Client: What surface of the target does my binder cover?

Consultant: A largely helical face of a nucleotidyltransferase from Pseudomonadota, where leucines, phenylalanines and alanines are bordered by polar and charged residues. The structures are computed, and every verdict on binding is a prediction drawn from them, not a measurement.

Client: The target sequence is: MADNIDEAERVEAFVSRFGRLQDTLGDKLLPLYLEAVGERLGAAIDNLDRAEKLRLIPSTDGWLTMRKLRNQMVHEYIEDAVILADALQAGHEFAPTLSAVVENILADMRARGWSDANG

My starting 66-residue minibinder is: MPDPTSLAGLVAYAEQLKREFDEFIAYLDNNPDEIADAIYAGLDGEEAERDRESAKRRRRAVRDAR

Folding the sequences together gives this model.
């Protein structure tokens, strides 16, 4: 019983960390950065497309797929364990890509001479 | 925590989230069945066990391809 609670907390921890990082990047940092480098902001998908063209993310479609899967894990409780397990595996496979977006933004900032803003 | 409404603050916050995320992913890489086991914690009987074994096989295959 306690092990089951601890395991559910680990799934929540993965989903929370993944979601918080992805939401921060997609909803806040990427739009603000795009605006700072002179891009015109539009709808969320347009902003993701521009981030992809700047190579800050590898794929808009991949980003949206992972966001949908993450939302299912957060808001739609497990109705099919295979579907949830597949979503968690897909999220785990996407994890290096998500984490690299931070490095991609930092590298782009350094290439533009903005590394002083980070310290 | 850094101010998430400025560029410098959002970068610092994203770096913090990245560090926490990367640490947790490293934990999962060392415990490849943790996610599958956690998923089935609230599920019933034989159906859940069959689904857990399928998920473990998929995860093991991904790890072995690294």
């Amino acid at each position: 019983m306690a092990d089951n609670i601890d395991e559910a907390e680990r799934v929540e921890a993965f989903v929370s960390r993944f979601g918080r990082l992805q939401d921060t990047l997609g909803d806040k940092l990427l739009p603000l950065y795009l605006e700072a480098v002179g891009e015109r902001l539009g709808a969320a998908i347009d902003n993701l497309d521009r981030a992809e063209k700047l190579r800050l993310i590898p794929s808009t479609d991949g980003w949206l797929t992972m966001r949908k899967l993450r939302n299912q894990m957060v808001h739609e409780y497990i109705e099919d364990a295979v579907i949830l397990a597949d979503a968690l595996q897909a999220g785990h496979e996407f994890a290096p890509t998500l984490s690299a977006v931070v490095e991609n933004i930092l590298a782009d900032m350094r290439a533009r001479g903005w590394s002083d803003a980070n310290g | 925590m850094p101010d998430p409404t400025s560029l410098a603050g959002l970068v610092a916050y994203a770096e913090q989230l990245k560090r926490e995320f990367d640490e947790f992913i490293a934990y999962l890489d060392n415990n490849p069945d943790e996610i599958a086991d956690a998923i089935y914690a609230g599920l019933d009987g034989e159906e859940a066990e069959r689904d857990r074994e399928s998920a473990k096989r998929r995860r093991r295959a991904v790890r072995d391809a690294r």

How do they meet?

Consultant: Binder helix 1 runs across target F14, L21, L29 and V102, while helix 2 reaches target A81, L84 and L88. Each candidate changes the binder and is compared with the working design, the best one so far.

Client: What does L17V/R59F do?

Consultant: It is predicted to bind better and becomes the working design. In helix 1, residue 17 leaves target R20, L21 and T24 for L29. In helix 3, R59 has no stable partner, whereas phenylalanine meets target L88 and Q89, plausibly covering nonpolar surface. The binder also repositions, and this pair alone cannot show which change matters.

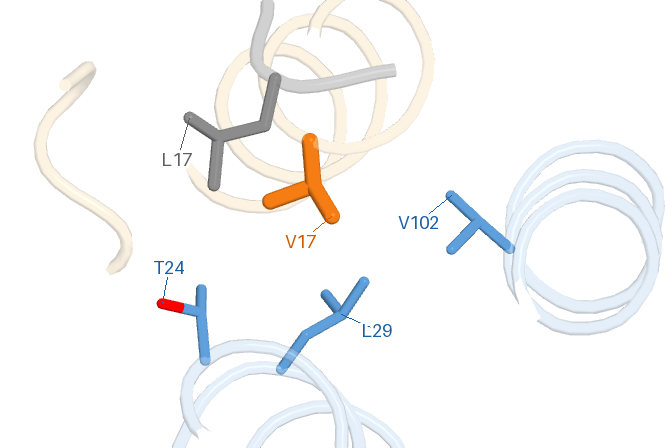
L17V near target T24, L29 and V102, with the old binder overlaid on the new pose, the old side chain gray, the new orange and target residues blue. The close-ups each come from a single predicted structure, whose polar contacts are dashed; some don't hold up in repeat predictions, and the text doesn't count them.

Client: And L7V/F59W?

Consultant: The pair is predicted to be neutral, so the working design stands. Binder residue 7 touches target W114 either way. Tryptophan at 59 trades target L88 and Q89 for H92 and P96, perhaps an even exchange.

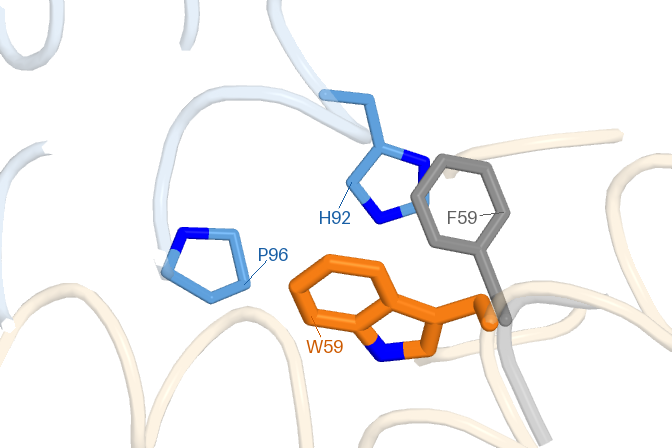
F59W beside target H92 and P96, with the old binder overlaid on the new pose.

Client: What about V17F/Y27F?

Consultant: Predicted binding is about the same, and neither is kept. Binder F17 adds target L21, T24, L25 and V102 to its L29 contact, while residue 27 stays against target F14. Nearby binder residues lose contacts, which may offset the larger ring's reach.

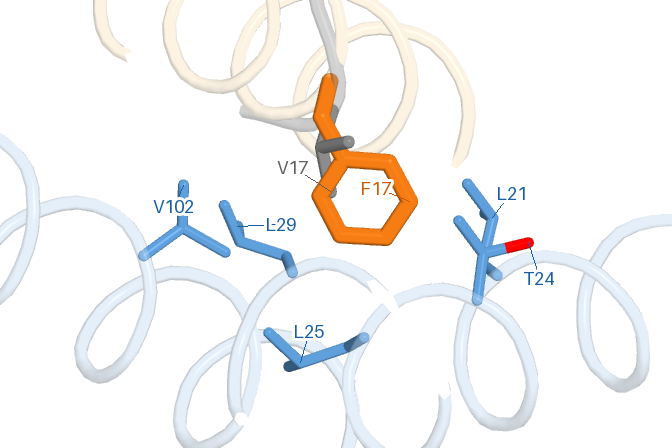
V17F among target L21, T24, L25, L29 and V102.

Client: What if V17L alone restores the leucine?

Consultant: That is predicted to be neutral, so V17 stays. Leucine touches target L21 and T24 instead of L29. This candidate differs from the start only by R59F, which points to that change as the source of the earlier gain.

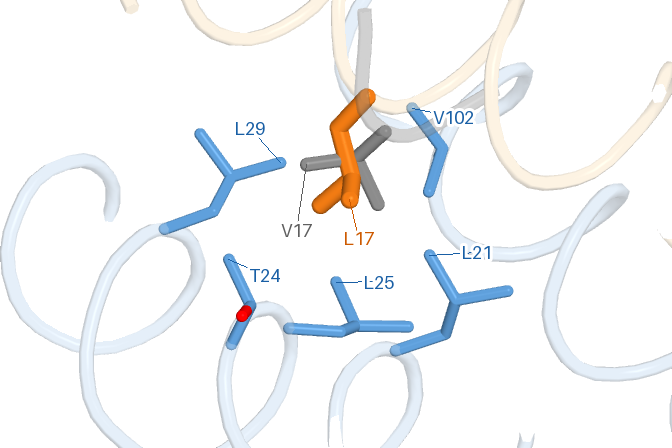
V17L with target L21, T24, L25, L29 and V102.

Client: How does M1Y/V17S/D22S/F59T fare?

Consultant: Predicted binding is weaker, and the set is dropped. Binder Y1, S17 and T59 form hydrogen bonds to target R20, the L21 backbone and Q89, respectively. However, the binder moves, residue 22 loses its bond to target S99, and residue 59 leaves target L88. New polar contacts may repay little, since those groups must first give up water.

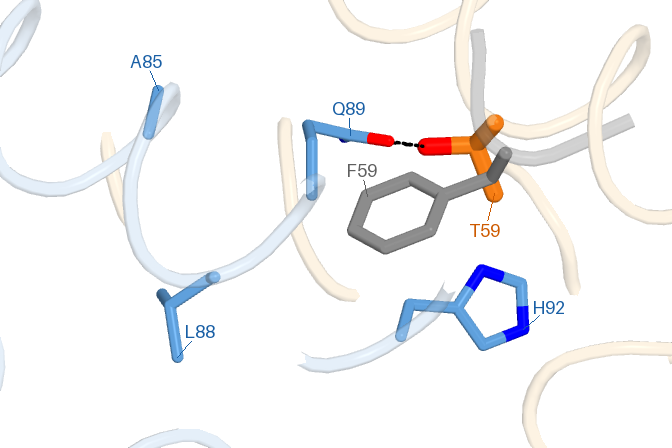
F59T near target A85, L88, Q89 and H92.

Client: And L10K/K18Y?

Consultant: These helix 1 changes are predicted to be tolerated, without a gain to keep. Residue 10 retains target L32 and swaps M109 for A36. Tyrosine at 18 loses the hydrogen bond to target S99 and the salt bridge to E103, but still lies against V102, E103 and L106, suggesting those polar links are dispensable.

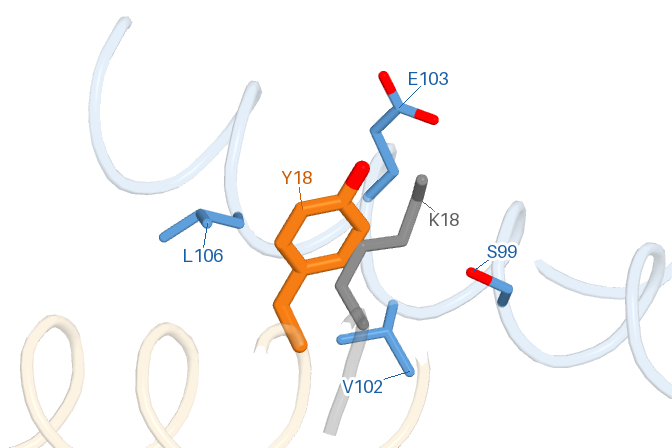
K18Y beside target S99, V102, E103 and L106.

Client: What does L28F do?

Consultant: It is predicted to be beneficial and joins the working design. Leucine, late in helix 1, touches only target H92, while phenylalanine also reaches F14 and L88. The broad ring probably fills the space between these side chains better, even though binder F59 gives up target L88.

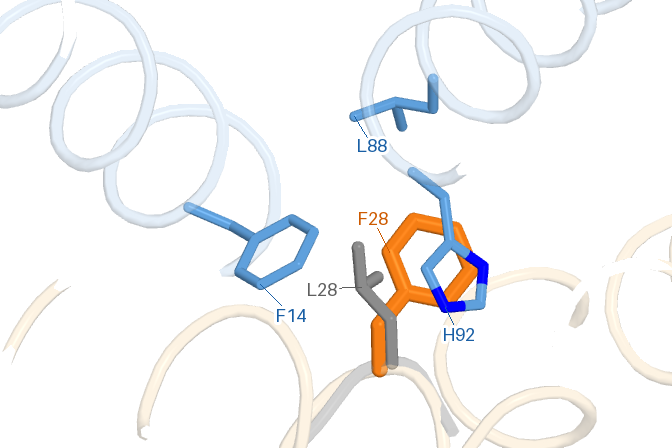
L28F among target F14, L88 and H92.

Client: And F28Q at the same position?

Consultant: This candidate is predicted to bind worse, so F28 stays. Glutamine hydrogen-bonds to target H92 but loses F14 and L88, and binder K18 loses its bond to target S99. An amide seems a poor substitute for hydrophobic contact here.

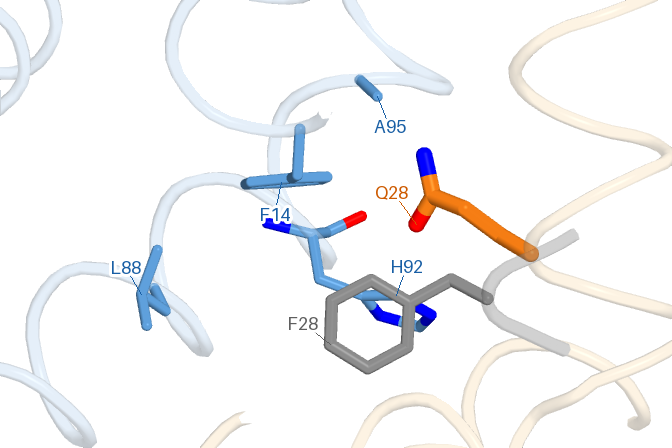
F28Q with target F14, L88, H92 and A95.

Client: What about F28M/I39V?

Consultant: Predicted binding hardly changes, and the working design stands. Methionine keeps only target H92. In helix 2, valine keeps target A81 and L84 but loses V11, A85 and L88. Binder F59 regains target L88, which may partly compensate.

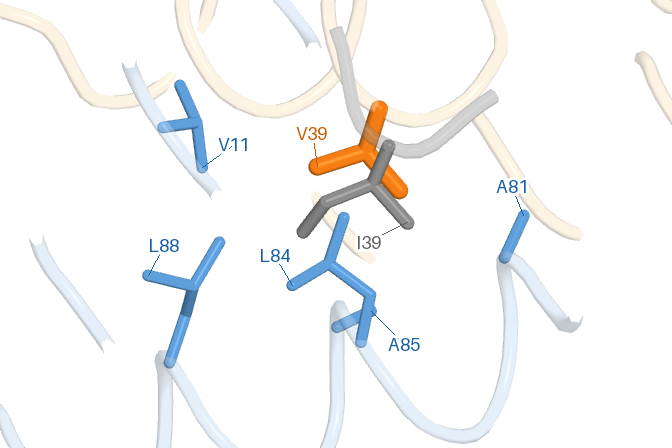
I39V near target V11, A81, L84, A85 and L88.

Client: How about A14D/E20D/F28Y/R58K?

Consultant: It is predicted to bind far worse and is discarded. Binder Y28 keeps the ring's partners, and K58 keeps the salt bridge to target D86 but loses the Q89 hydrogen bond. Residue 20 trades target L21 for a salt bridge with R17. Residue 14 leaves target L29 and L106 for T24 as the binder shifts. Putting a charge against those leucines is a likely cost, though it is not isolated.

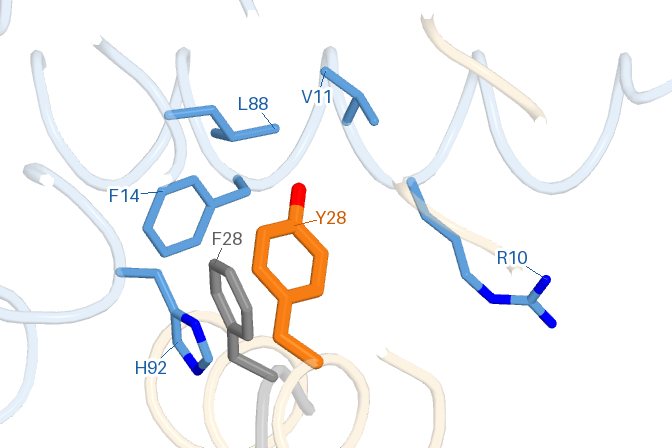
F28Y with target R10, V11, F14, L88 and H92.

Client: And Y40F/L43M?

Consultant: The pair is predicted to be neutral and is not kept. In helix 2, residue 40 adds target V82 to A81, and loop residue 43 settles more firmly against target A81. Extra contact at this edge seems to offer little.

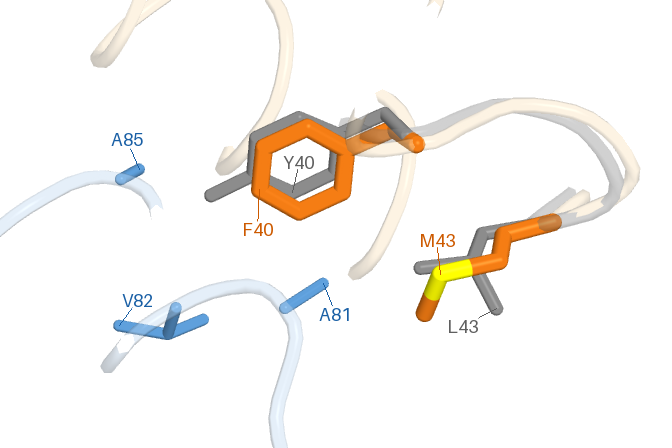
Y40F/L43M beside target A81, V82 and A85.

Client: What happens with L43S/R58Y?

Consultant: Predicted binding is weaker, so both are dropped. Binder residue 43 only grazes target A81 either way. In helix 3, tyrosine still touches target Q89 but loses arginine's hydrogen bond to it and the salt bridge to target D86. Losing that charge pairing is the likelier cause.

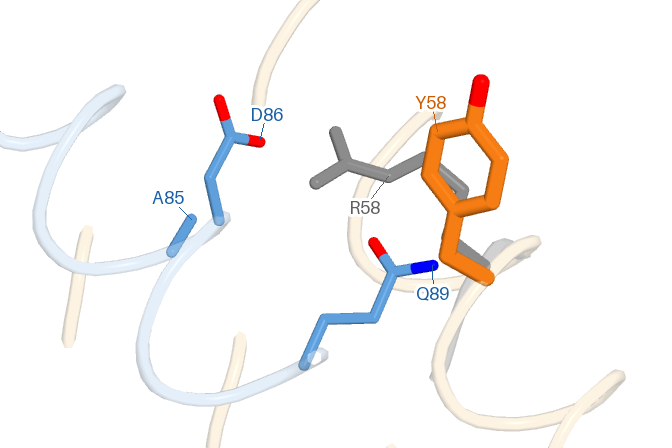
R58Y near target A85, D86 and Q89.

Client: And L10F/Y13R/I35E/Y40F?

Consultant: Together they are predicted to be neutral, leaving the working design unchanged. Binder F10 adds target L29, Y33 and I105, and F40 adds target V82 and A85. Binder R13 loses target T24 and K28, while E35 trades target F14 for L88 and a hydrogen bond to H92. Gains and losses may cancel.

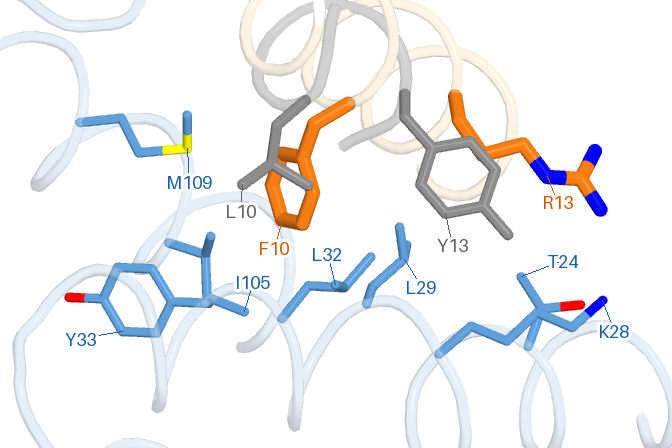
L10F/Y13R with target T24, K28, L29, L32, Y33, I105 and M109.

Client: What does I39F do?

Consultant: It is predicted to be severely damaging, so I39 stays. The ring keeps target V11, L84 and L88, gains F14, and loses A81 and A85. Binder F59 and R66 also lose target A85 and P96, respectively. The site may be too tight for a ring, although the contacts alone do not explain so large a drop.

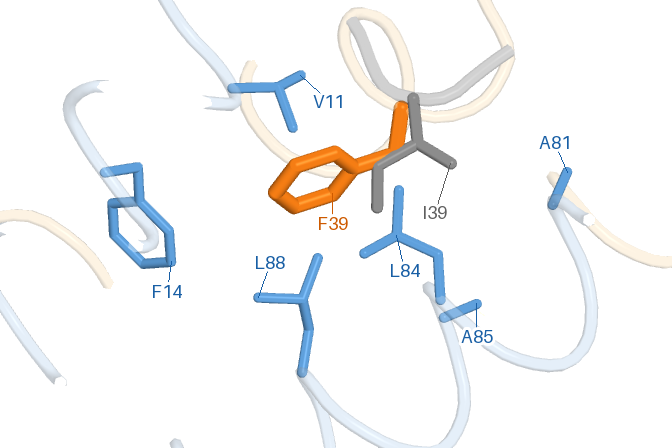
I39F among target V11, F14, A81, L84, A85 and L88.

Client: How does F24L/F28M/I39V/L43V fare?

Consultant: Predicted binding is stronger, and all four enter the working design. In helix 1, L24 keeps target F14 and F18 and exchanges A95 for R17 and L21. Binder M28 now holds target F14, L88 and H92, V39 retains just target A81 and L84, and V43 remains peripheral. Binder Y27 gains a hydrogen bond to target E7. Since F28M/I39V alone is predicted to be neutral, a better fit of L24 is a plausible but unproven explanation.

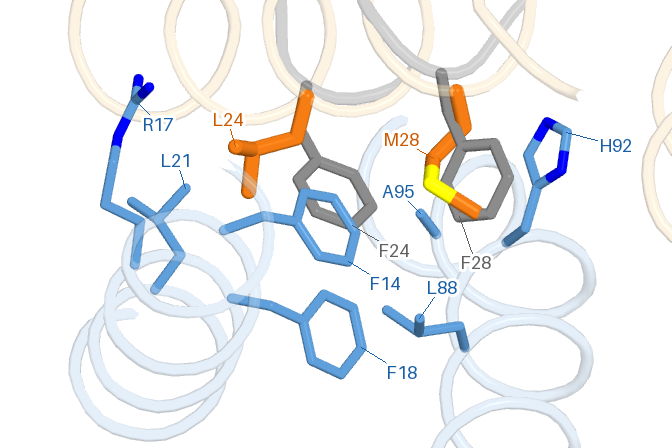
F24L/F28M with target F14, R17, F18, L21, L88, H92 and A95.

Client: And L24K/I35H/D51Y/F59I?

Consultant: This set is predicted to bind much worse and is dropped. Binder K24 keeps target F14 and adds A13 but loses R17, F18 and L21. Binder H35 loses target V11, and I59 loses target A85 and L88, only brushing Q89. Binder Y51 does meet target V82, but the binder moves, probably because several hydrophobic anchors go at once.

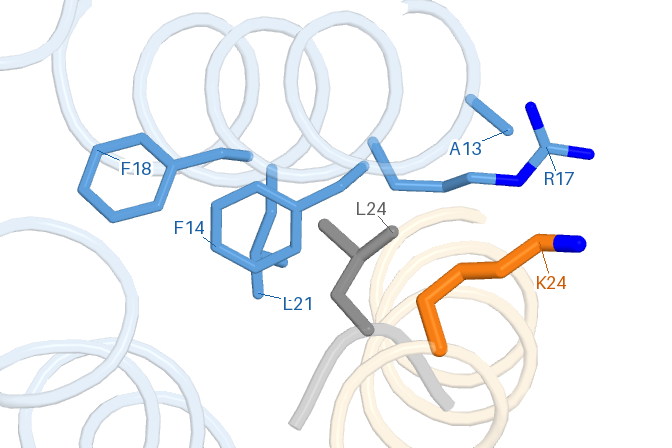
L24K near target A13, F14, R17, F18 and L21.

Client: What about V11I/V39I/A55L/R66Y?

Consultant: Predicted binding is far weaker, so none is kept. Binder residues 11 and 66 keep their partners, I39 regains target A85 and L88, and L55 presses against target A85. Meanwhile, binder F59 loses target A85 and R58 loses its hydrogen bond to target Q89. Crowding around target A85 is possible, but the contacts give no clear explanation.

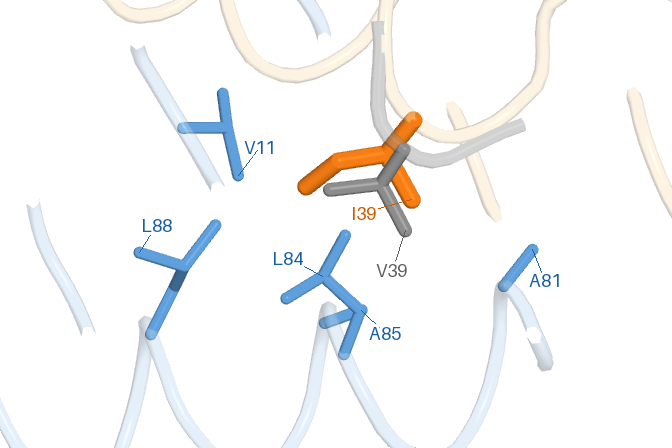
V39I with target V11, A81, L84, A85 and L88.

Client: And I25Y/V43L?

Consultant: The pair is predicted to be deleterious and is set aside. In helix 1, residue 25 keeps target P96 but trades A95 for H92, while residue 43 still just skims target A81. Binder I35 and R66 lose target V11 and P96, respectively, so the bulky tyrosine may disturb the surrounding fit.

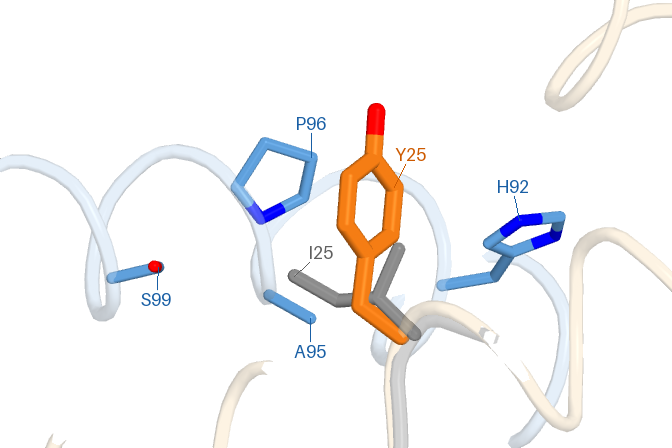
I25Y beside target H92, A95, P96 and S99.

Client: What does Y13F do?

Consultant: It is predicted to be neutral, and Y13 stays. This helix 1 ring keeps target T24, K28 and L29 and adds L32, suggesting the hydroxyl contributes little.

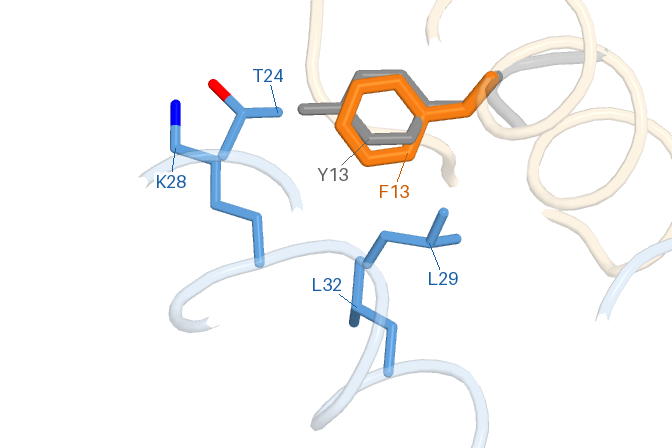
Y13F near target T24, K28, L29 and L32.

Client: Which design is best overall?

Consultant: The one carrying L17V/F24L/L28M/I39V/L43V/R59F relative to the start. It is predicted to bind far better than the starting design, with a confidently modelled interface.

Its sequence is: MPDPTSLAGLVAYAEQVKREFDELIAYMDNNPDEIADAVYAGVDGEEAERDRESAKRRFRAVRDAR

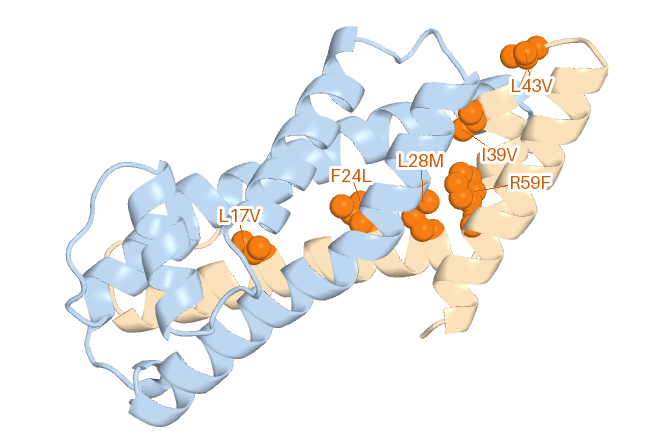
The final complex, with the target pale blue, the binder pale orange and side chains that differ from the start as orange spheres.

Client: So what does this target want from a binder?

Consultant: The predictions favor well-fitted hydrophobic side chains around target F14, F18, L21, L88 and H92. The clearest evidence is for phenylalanine at binder positions 28 and 59, with methionine at 28 and tryptophan at 59 also accepted. Position 39 suits valine or isoleucine. Combined changes suggest, less firmly, leucine at 24, alanine at 14, isoleucine at 25 and arginine at 58 opposite target D86. Binder positions 10, 13, 17 and 18 are more permissive.

The predictions disfavor glutamine at binder position 28 and especially phenylalanine at 39. More tentatively, they argue against charge at 14 or 24, smaller side chains at 59, and added bulk at 25 or near target A85. Extra contacts or hydrogen bonds alone do not ensure stronger predicted binding, particularly when they come at the expense of the hydrophobic fit.